Antibody Fv variants against a bacterial 4Fe-4S Mo/W bis-MGD-type domain-containing protein

Target sequence: MIKKMTCIECPIGCQLEVEIENGKVVRITGNKCEKGPRYAKQEIEAPARVLATTVLAKGLNLKMVPVRTTHPIPKAKLLEAMAEIKKIKLDRPVKVGDVIVKSFLGEADLIATREATRTLTLRSAAS

Starting Fv, with heavy (HC) and light (LC) chains each numbered sequentially: VH: QVQLVQSGAEVKKPGSSVKVSCKASGGTYTMYDIHWVRQAPGQGLEWIGRIFFKYLKTNYNQKFKGRATITADKSTSTAYMELSSLRSEDTAVYYCARLGFGLVNPESYWGQGTLVTVSS VL: QIQLTQSPSSLSASVGDRVTITCSASSSITLDYWYQQKPGKAPKAWIYYTSGLLSGVPSRFSGSGSGTDYTLTISSLQPEDFATYYCQQEENHGVTFGGGTKVEIK

Modelled complex:
Amino acid sequence: MIKKMTCIECPIGCQLEVEIENGKVVRITGNKCEKGPRYAKQEIEAPARVLATTVLAKGLNLKMVPVRTTHPIPKAKLLEAMAEIKKIKLDRPVKVGDVIVKSFLGEADLIATREATRTLTLRSAAS
Amino acid sequence: QVQLVQSGAEVKKPGSSVKVSCKASGGTYTMYDIHWVRQAPGQGLEWIGRIFFKYLKTNYNQKFKGRATITADKSTSTAYMELSSLRSEDTAVYYCARLGFGLVNPESYWGQGTLVTVSS
Amino acid sequence: QIQLTQSPSSLSASVGDRVTITCSASSSITLDYWYQQKPGKAPKAWIYYTSGLLSGVPSRFSGSGSGTDYTLTISSLQPEDFATYYCQQEENHGVTFGGGTKVEIK
Repeated sequence: MIKKMTCIECPIGCQLEVEIENGKVVRITGNKCEKGPRYAKQEIEAPARVLATTVLAKGLNLKMVPVRTTHPIPKAKLLEAMAEIKKIKLDRPVKVGDVIVKSFLGEADLIATREATRTLTLRSAAS
Repeated sequence: QVQLVQSGAEVKKPGSSVKVSCKASGGTYTMYDIHWVRQAPGQGLEWIGRIFFKYLKTNYNQKFKGRATITADKSTSTAYMELSSLRSEDTAVYYCARLGFGLVNPESYWGQGTLVTVSS
Repeated sequence: QIQLTQSPSSLSASVGDRVTITCSASSSITLDYWYQQKPGKAPKAWIYYTSGLLSGVPSRFSGSGSGTDYTLTISSLQPEDFATYYCQQEENHGVTFGGGTKVEIK
């Protein structure tokens, strides 16, 4: 089959025509340099994305804490990643960069991108 | 409750290989690493490597790369560590472990240990 | 590869003593665990992410530190605390343990 795509490796934005058979790139046209074919091959054969989303928090000053993966993970794993993230309940303070989940999906760490502190429960007098 | 049960003790000759098994049970979450750690008599803990169970992705301590092979069988929930070209210095208790993975799941689970003795 | 150096390698102490164990890293880290290990047993996670106490760990234990320098403190040593303690970190899927600190009865 033939897929049309825009190369994003430079400002030119070449319009690529990519011929695909059995999940493999067999021909590329429309590129002006070697970056287009490499970009197309990566996007077709092994696409990856940094996942940025939120996790549910309990007892913190944010109800949802923003998180991201430390590097791109396989695009094919994103639905599973979101399913796993929905299971997370963060109940501990975090700083930017703190690891919520190590080796998330076996690919990358899932880190906080905002600080979240415990909702203070001040000492109350016994009545 | 997660349990890790290892195969029994082994006595091996220098130059041979050993393969230790680690069967995981009792958990509903399958997105985890199994780590292999050894402890020679009277010594500290030494990390050998890990396998991410669902996708079988491995990482090794450079010291053991080329001698250690970590595999898993998802159908039986069992991880394996094979160590080749054994020497007397490889005499140790070998543990499998599911170490805690971040702030949201800090618990660790360790197998009972497998004594491997390498003697001439 | 990150190296973790624990100090002291062993210490003798009496019940009721305040005990401090250190873990120094070769470069800046966040310390993932302190483990307690008793003879003939597998290690048990004791303190996670520098300072969090795992379930069932008595409040006399505390952890602190940042960068390259981390400590485990027992405010009033009890008979069940005589064990070997290990620090541990993980970075880029590589795990390192400290050499251990044996806490012995005096």

All structures and outcomes here are computed predictions, and none is a laboratory measurement.

1. HC Phe101Asn with LC Gly94Leu is predicted to boost binding over the start, and this candidate becomes the incumbent. In CDR-H3, Phe101 only grazes target Ile100, Val101 and Lys102, whereas Asn101 makes a backbone-to-backbone hydrogen bond with Lys102. LC position 94 makes no lasting contact either way, so Asn101 is the likelier contributor, though the two are not tested separately.

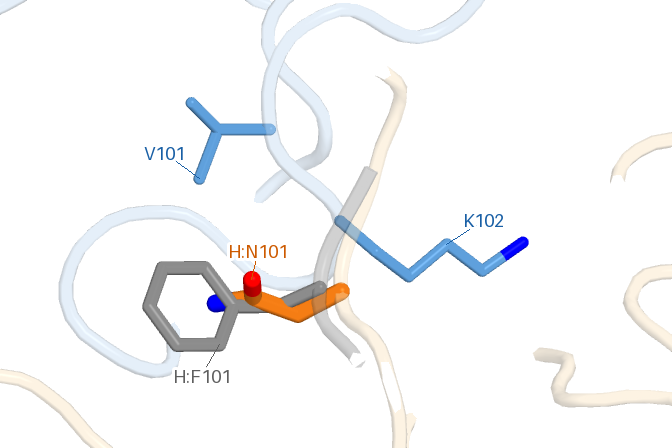
HC Phe101Asn, with the old side chain in gray, the new one in orange, and target Val101 and Lys102 in blue. Here and below, any dashes link polar atoms that lie close in one sampled model; some don't hold up in repeat predictions, and the text doesn't count them.

2. With HC Gly102Phe and LC Glu90Asp, predicted affinity falls sharply. LC Asp90 preserves the glutamate's contacts with target Lys102. HC Phe102 presses against target Val99 and Lys102, which glycine merely brushes, but the flanking backbone pairings disappear: HC Asn101 with Lys102 and HC Leu103 with Val99. The ring may push the loop out of position.

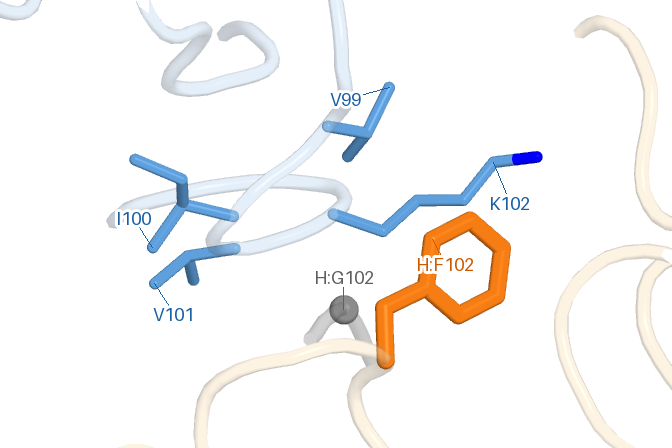
HC Gly102Phe beside target Val99, Ile100, Val101 and Lys102.

3. HC Met31Phe plus HC Gly102Ile is predicted to diminish binding. Phe31 keeps methionine's contact with target Glu84 but loses Leu105. Ile102 rests against target Lys102, and the same CDR-H3 backbone pairings vanish as in candidate 2, again suggesting little room for a side chain.

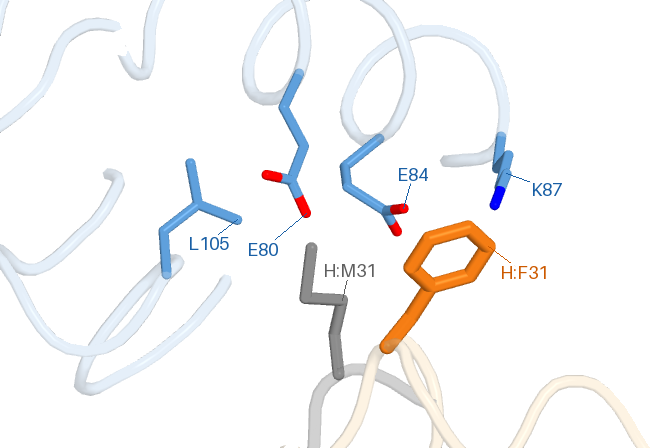
HC Met31Phe with target Glu80, Glu84, Lys87 and Leu105.

4. HC Leu103Ile and LC Ser51Asp raise predicted affinity, and both pass into the incumbent. Ile103 retains leucine's backbone bonds to target Val99 and Ile100, while its packing shifts from Val94, Val99 and Ile100 to Arg92 and Val99. LC Tyr49 gains contacts with target Asp98 and the Val99 backbone. Neither residue at LC position 51 has a steady partner, so the benefit may come from a small resettling of the interface.

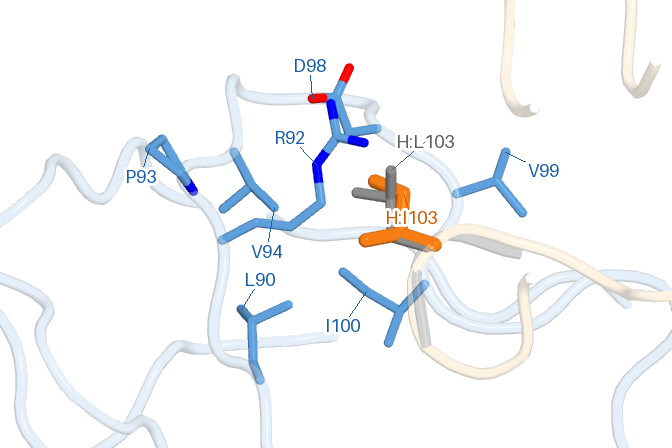
HC Leu103Ile among target Arg92, Val94, Val99 and Ile100.

5. LC Asp32Glu with LC Glu90Thr leaves predicted affinity about level, and the incumbent stays. Glu32 keeps the salt bridge to target Lys102 and adds packing. Thr90 still touches that lysine but gives up hydrogen bonds to it and to target Ser103, which gains a bond from HC Asp33. Gains and losses appear to cancel.

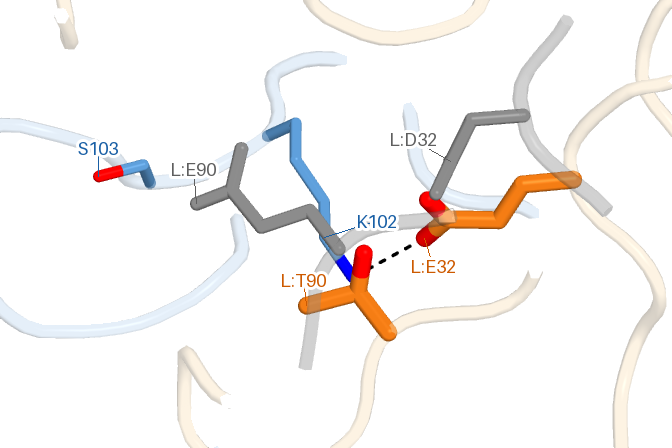
LC Asp32Glu and LC Glu90Thr near target Lys102 and Ser103.

6. For HC Met31Leu with LC Glu90Lys, the prediction is diminished binding. Leu31 covers target Glu84 and Leu105 as methionine does. Lys90 loses the hydrogen bond to target Ser103 and brings a positive charge alongside target Lys102, making the charge reversal the more plausible cause.

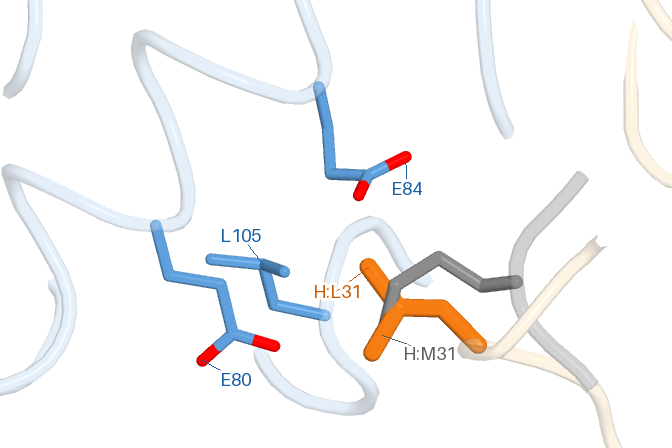
HC Met31Leu with target Glu80, Glu84 and Leu105.

7. HC Lys54Val and HC Ile103Arg together lower predicted affinity. Valine cannot replace lysine's salt bridge to Glu80 on the target helix. Arg103 keeps the backbone pairing and forms a salt bridge with target Asp98, but LC Tyr49 loses its packing there and its bond to target Val99. The new ion pair apparently fails to cover these losses.

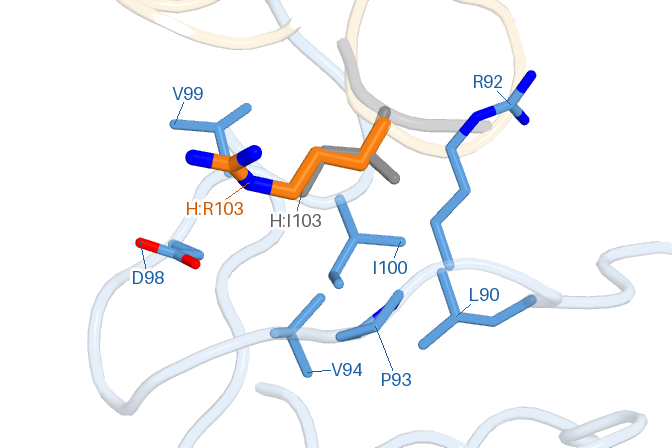
HC Ile103Arg among target Arg92, Asp98, Val99 and Ile100.

8. HC Tyr55Arg with LC Tyr48Arg is predicted to diminish binding greatly. In the incumbent, HC Tyr55 lies against target Lys77, Glu80 and Leu105 and hydrogen-bonds to Glu80, while the framework residue LC Tyr48 engages target Arg92. The candidate cannot be placed reliably on the target, so repulsion from Lys77 and Arg92 is only a possible explanation.

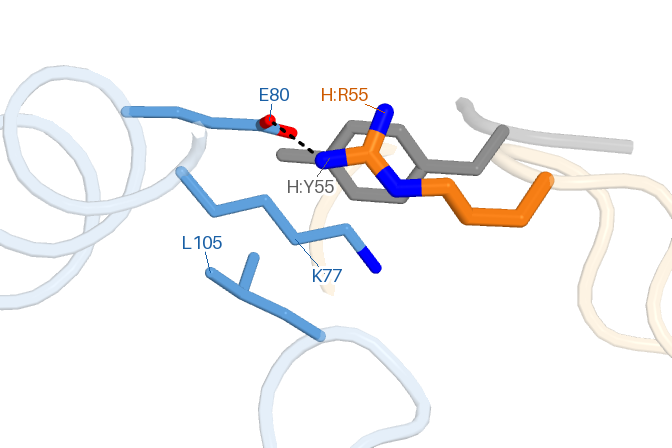
HC Tyr55Arg with target Lys77, Glu80 and Leu105.

9. When HC Tyr55Asn is paired with HC Gly102Met, predicted affinity falls. Asn55 exchanges the tyrosine's broad contact for a hydrogen bond to the target Leu105 backbone. Met102 reaches target Lys102 but, as with phenylalanine and isoleucine, the neighboring backbone pairings with target Val99 and Lys102 are lost. Either substitution could contribute.

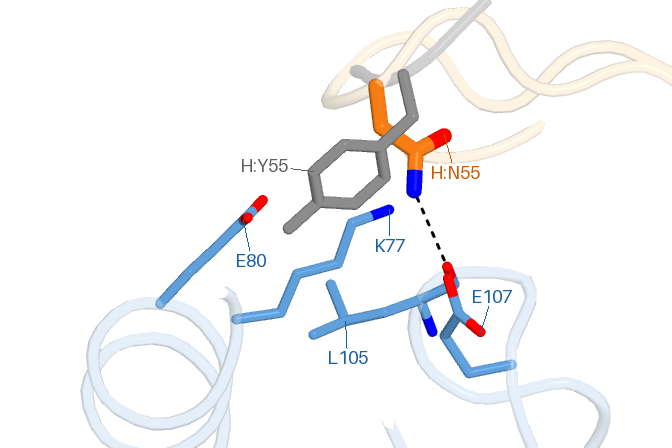
HC Tyr55Asn with target Lys77, Glu80, Leu105 and Glu107.

10. HC Asn101Tyr plus LC Asp51Tyr is predicted to diminish binding. Tyr101 keeps the backbone pairing with target Lys102 but lacks the additional bond that asparagine's side chain makes to that backbone. Tyr51 touches target Lys95, while LC Tyr48 lets go of target Arg92. The lost contacts seem to outweigh the added packing.

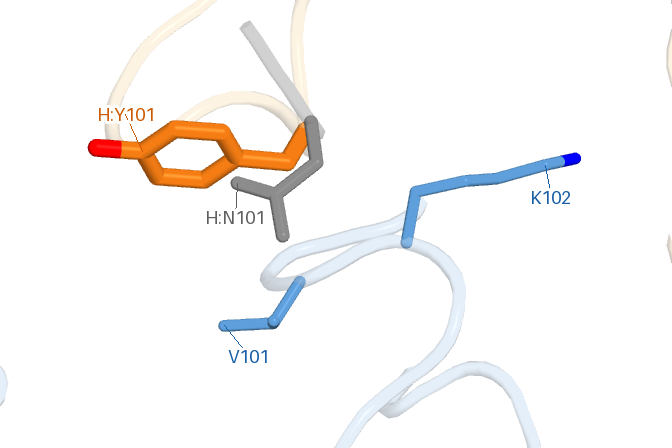
HC Asn101Tyr beside target Val101 and Lys102.

11. LC Tyr48Lys and LC Tyr49Phe bring a steep fall in predicted affinity. Lys48 puts a like charge near target Arg92, where tyrosine offers packing and a hydrogen bond. Phe49, lacking the hydroxyl, loses the bonds to target Asp98 and Val99 and hardly reaches the surface. HC Asn101 also loses its backbone pairing with target Lys102.

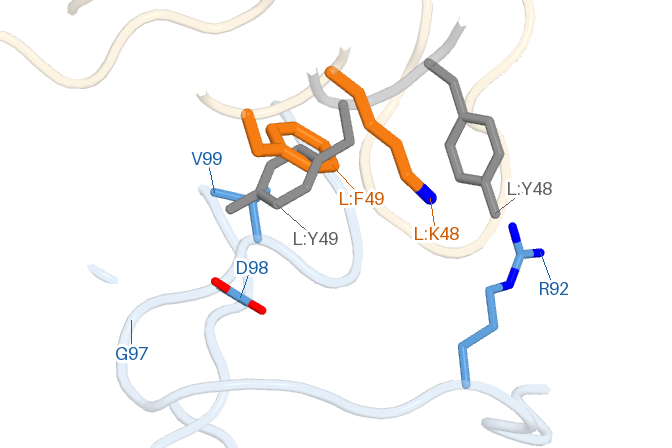
LC Tyr48Lys and LC Tyr49Phe near target Arg92, Asp98 and Val99.

12. With HC Tyr55His and HC Gly102Asp, predicted affinity falls far below the incumbent's. No dependable bound arrangement emerges, so new contacts cannot explain the result. Histidine may cover less of the target's Lys77, Glu80 and Leu105 patch than tyrosine, and aspartate may crowd the space that glycine leaves open.

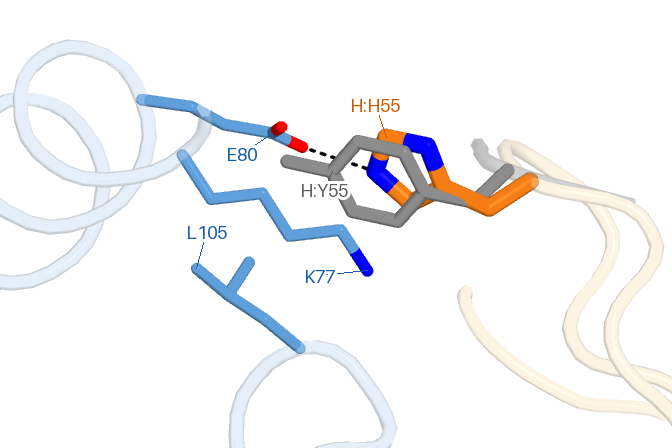
HC Tyr55His with target Lys77, Glu80 and Leu105.

13. HC Asp33Phe with LC Tyr49Trp is predicted to boost binding, giving a new incumbent. Asp33 has no stable contact, whereas Phe33 lies against target Ser103 and Gly106. Trp49 surrenders tyrosine's hydrogen bonds but spreads across target Arg92 as well as Asp98 and Val99. Arg92 loses its hydrogen bond with LC Tyr48 and gains a salt bridge with LC Asp51. Broader aromatic packing plausibly helps, though the share of each substitution is unknown.

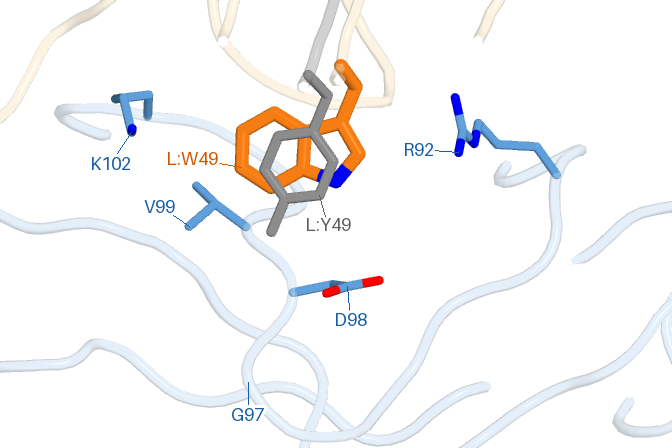
LC Tyr49Trp among target Arg92, Asp98, Val99 and Lys102.

14. HC Tyr29Asn and HC Lys57Tyr make little difference to predicted binding and are not kept. Asn29 loses tyrosine's packing and hydrogen bond at target Glu84. Tyr57 trades the salt bridge with target Glu107 for hydrogen bonds to Lys77 and Glu107 and packing against Gly106 and Glu107. One substitution may offset the other.

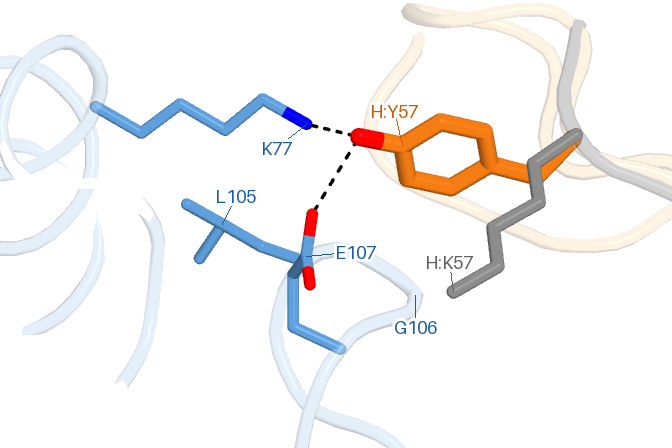
HC Lys57Tyr with target Lys77, Gly106 and Glu107.

15. After HC Lys57Leu and LC His93Lys, predicted affinity is essentially unchanged, and the incumbent stands. Leu57 touches target Gly106 but has no salt bridge to Glu107. Lys93 stays against target Glu107 without histidine's hydrogen bonds to it and Ser103. These polar contacts look dispensable, perhaps because water competes for them.

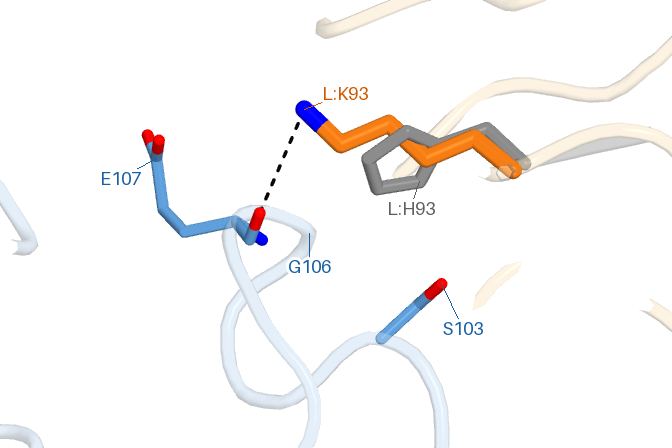
LC His93Lys near target Ser103, Gly106 and Glu107.

16. HC Met31Asn combined with HC Asn101Phe lowers predicted affinity. Asn31 hydrogen-bonds to target Glu80 and Glu84, where methionine only packs. Phe101 leans on target Val101 but loses asparagine's bonds to Lys102, and HC Val104 loses its backbone pairing with target Ile100. This mirrors candidate 1 and points toward position 101, without isolating it.

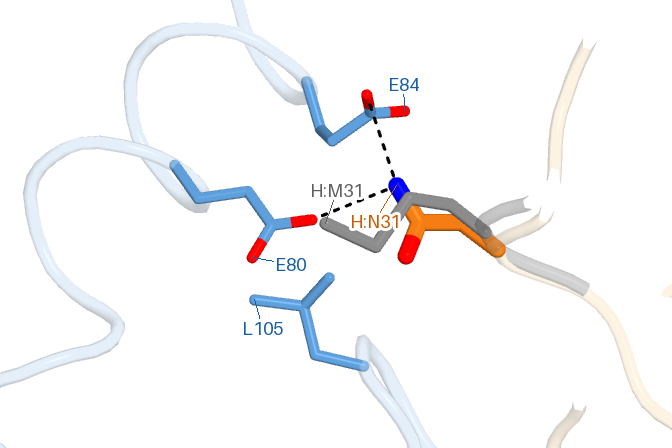
HC Met31Asn with target Glu80, Glu84 and Leu105.

17. HC Phe52Val with LC Asp32Lys is predicted to diminish binding severely. The candidate has no trustworthy placement, leaving only the old contacts as a guide. Valine removes a ring that covers target Leu105 and Gly106, and lysine replaces a salt-bridge partner of target Lys102 with a charge likely to repel it.

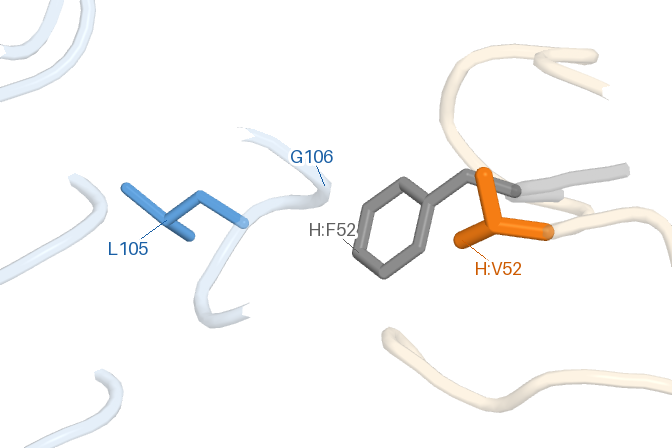
HC Phe52Val beside target Leu105 and Gly106.

Candidate 13 ranks best overall, with predicted affinity far above the start and an interface modelled with moderate confidence. It carries HC Asp33Phe, Phe101Asn and Leu103Ile, and LC Tyr49Trp, Ser51Asp and Gly94Leu.

Final sequence: VH: QVQLVQSGAEVKKPGSSVKVSCKASGGTYTMYFIHWVRQAPGQGLEWIGRIFFKYLKTNYNQKFKGRATITADKSTSTAYMELSSLRSEDTAVYYCARLGNGIVNPESYWGQGTLVTVSS VL: QIQLTQSPSSLSASVGDRVTITCSASSSITLDYWYQQKPGKAPKAWIYWTDGLLSGVPSRFSGSGSGTDYTLTISSLQPEDFATYYCQQEENHLVTFGGGTKVEIK

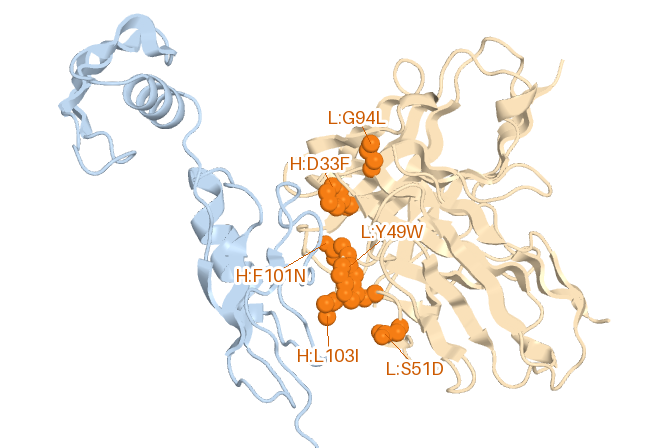
The final complex, with the target in pale blue, the binder in pale orange and side chains that differ from the start as orange spheres.

The predictions favor a CDR-H3 that pairs its backbone with the target loop from Val99 to Lys102. That means asparagine at HC 101, glycine at HC 102, and branched aliphatic residues at HC 103 and 104. Target Lys102 is best surrounded by acids, here LC Asp32, Glu90 and Glu91. The target patch of Arg92, Asp98 and Val99 suits the rings of LC Tyr48 and Trp49, with LC Asp51 as a countercharge.

Around target Ser103, Leu105 and Gly106, the predictions favor aromatic residues at HC 33, 52 and 55, while HC Met31 and Lys54 meet the acidic helix. HC 57 and LC 93 appear more tolerant. Because substitutions come in pairs, these preferences remain inferences, but the predictions argue against any side chain at HC 102, aromatic rings at HC 101, smaller residues at HC 52 or 55, and positive charge at HC 55 or LC 32, 48 and 90.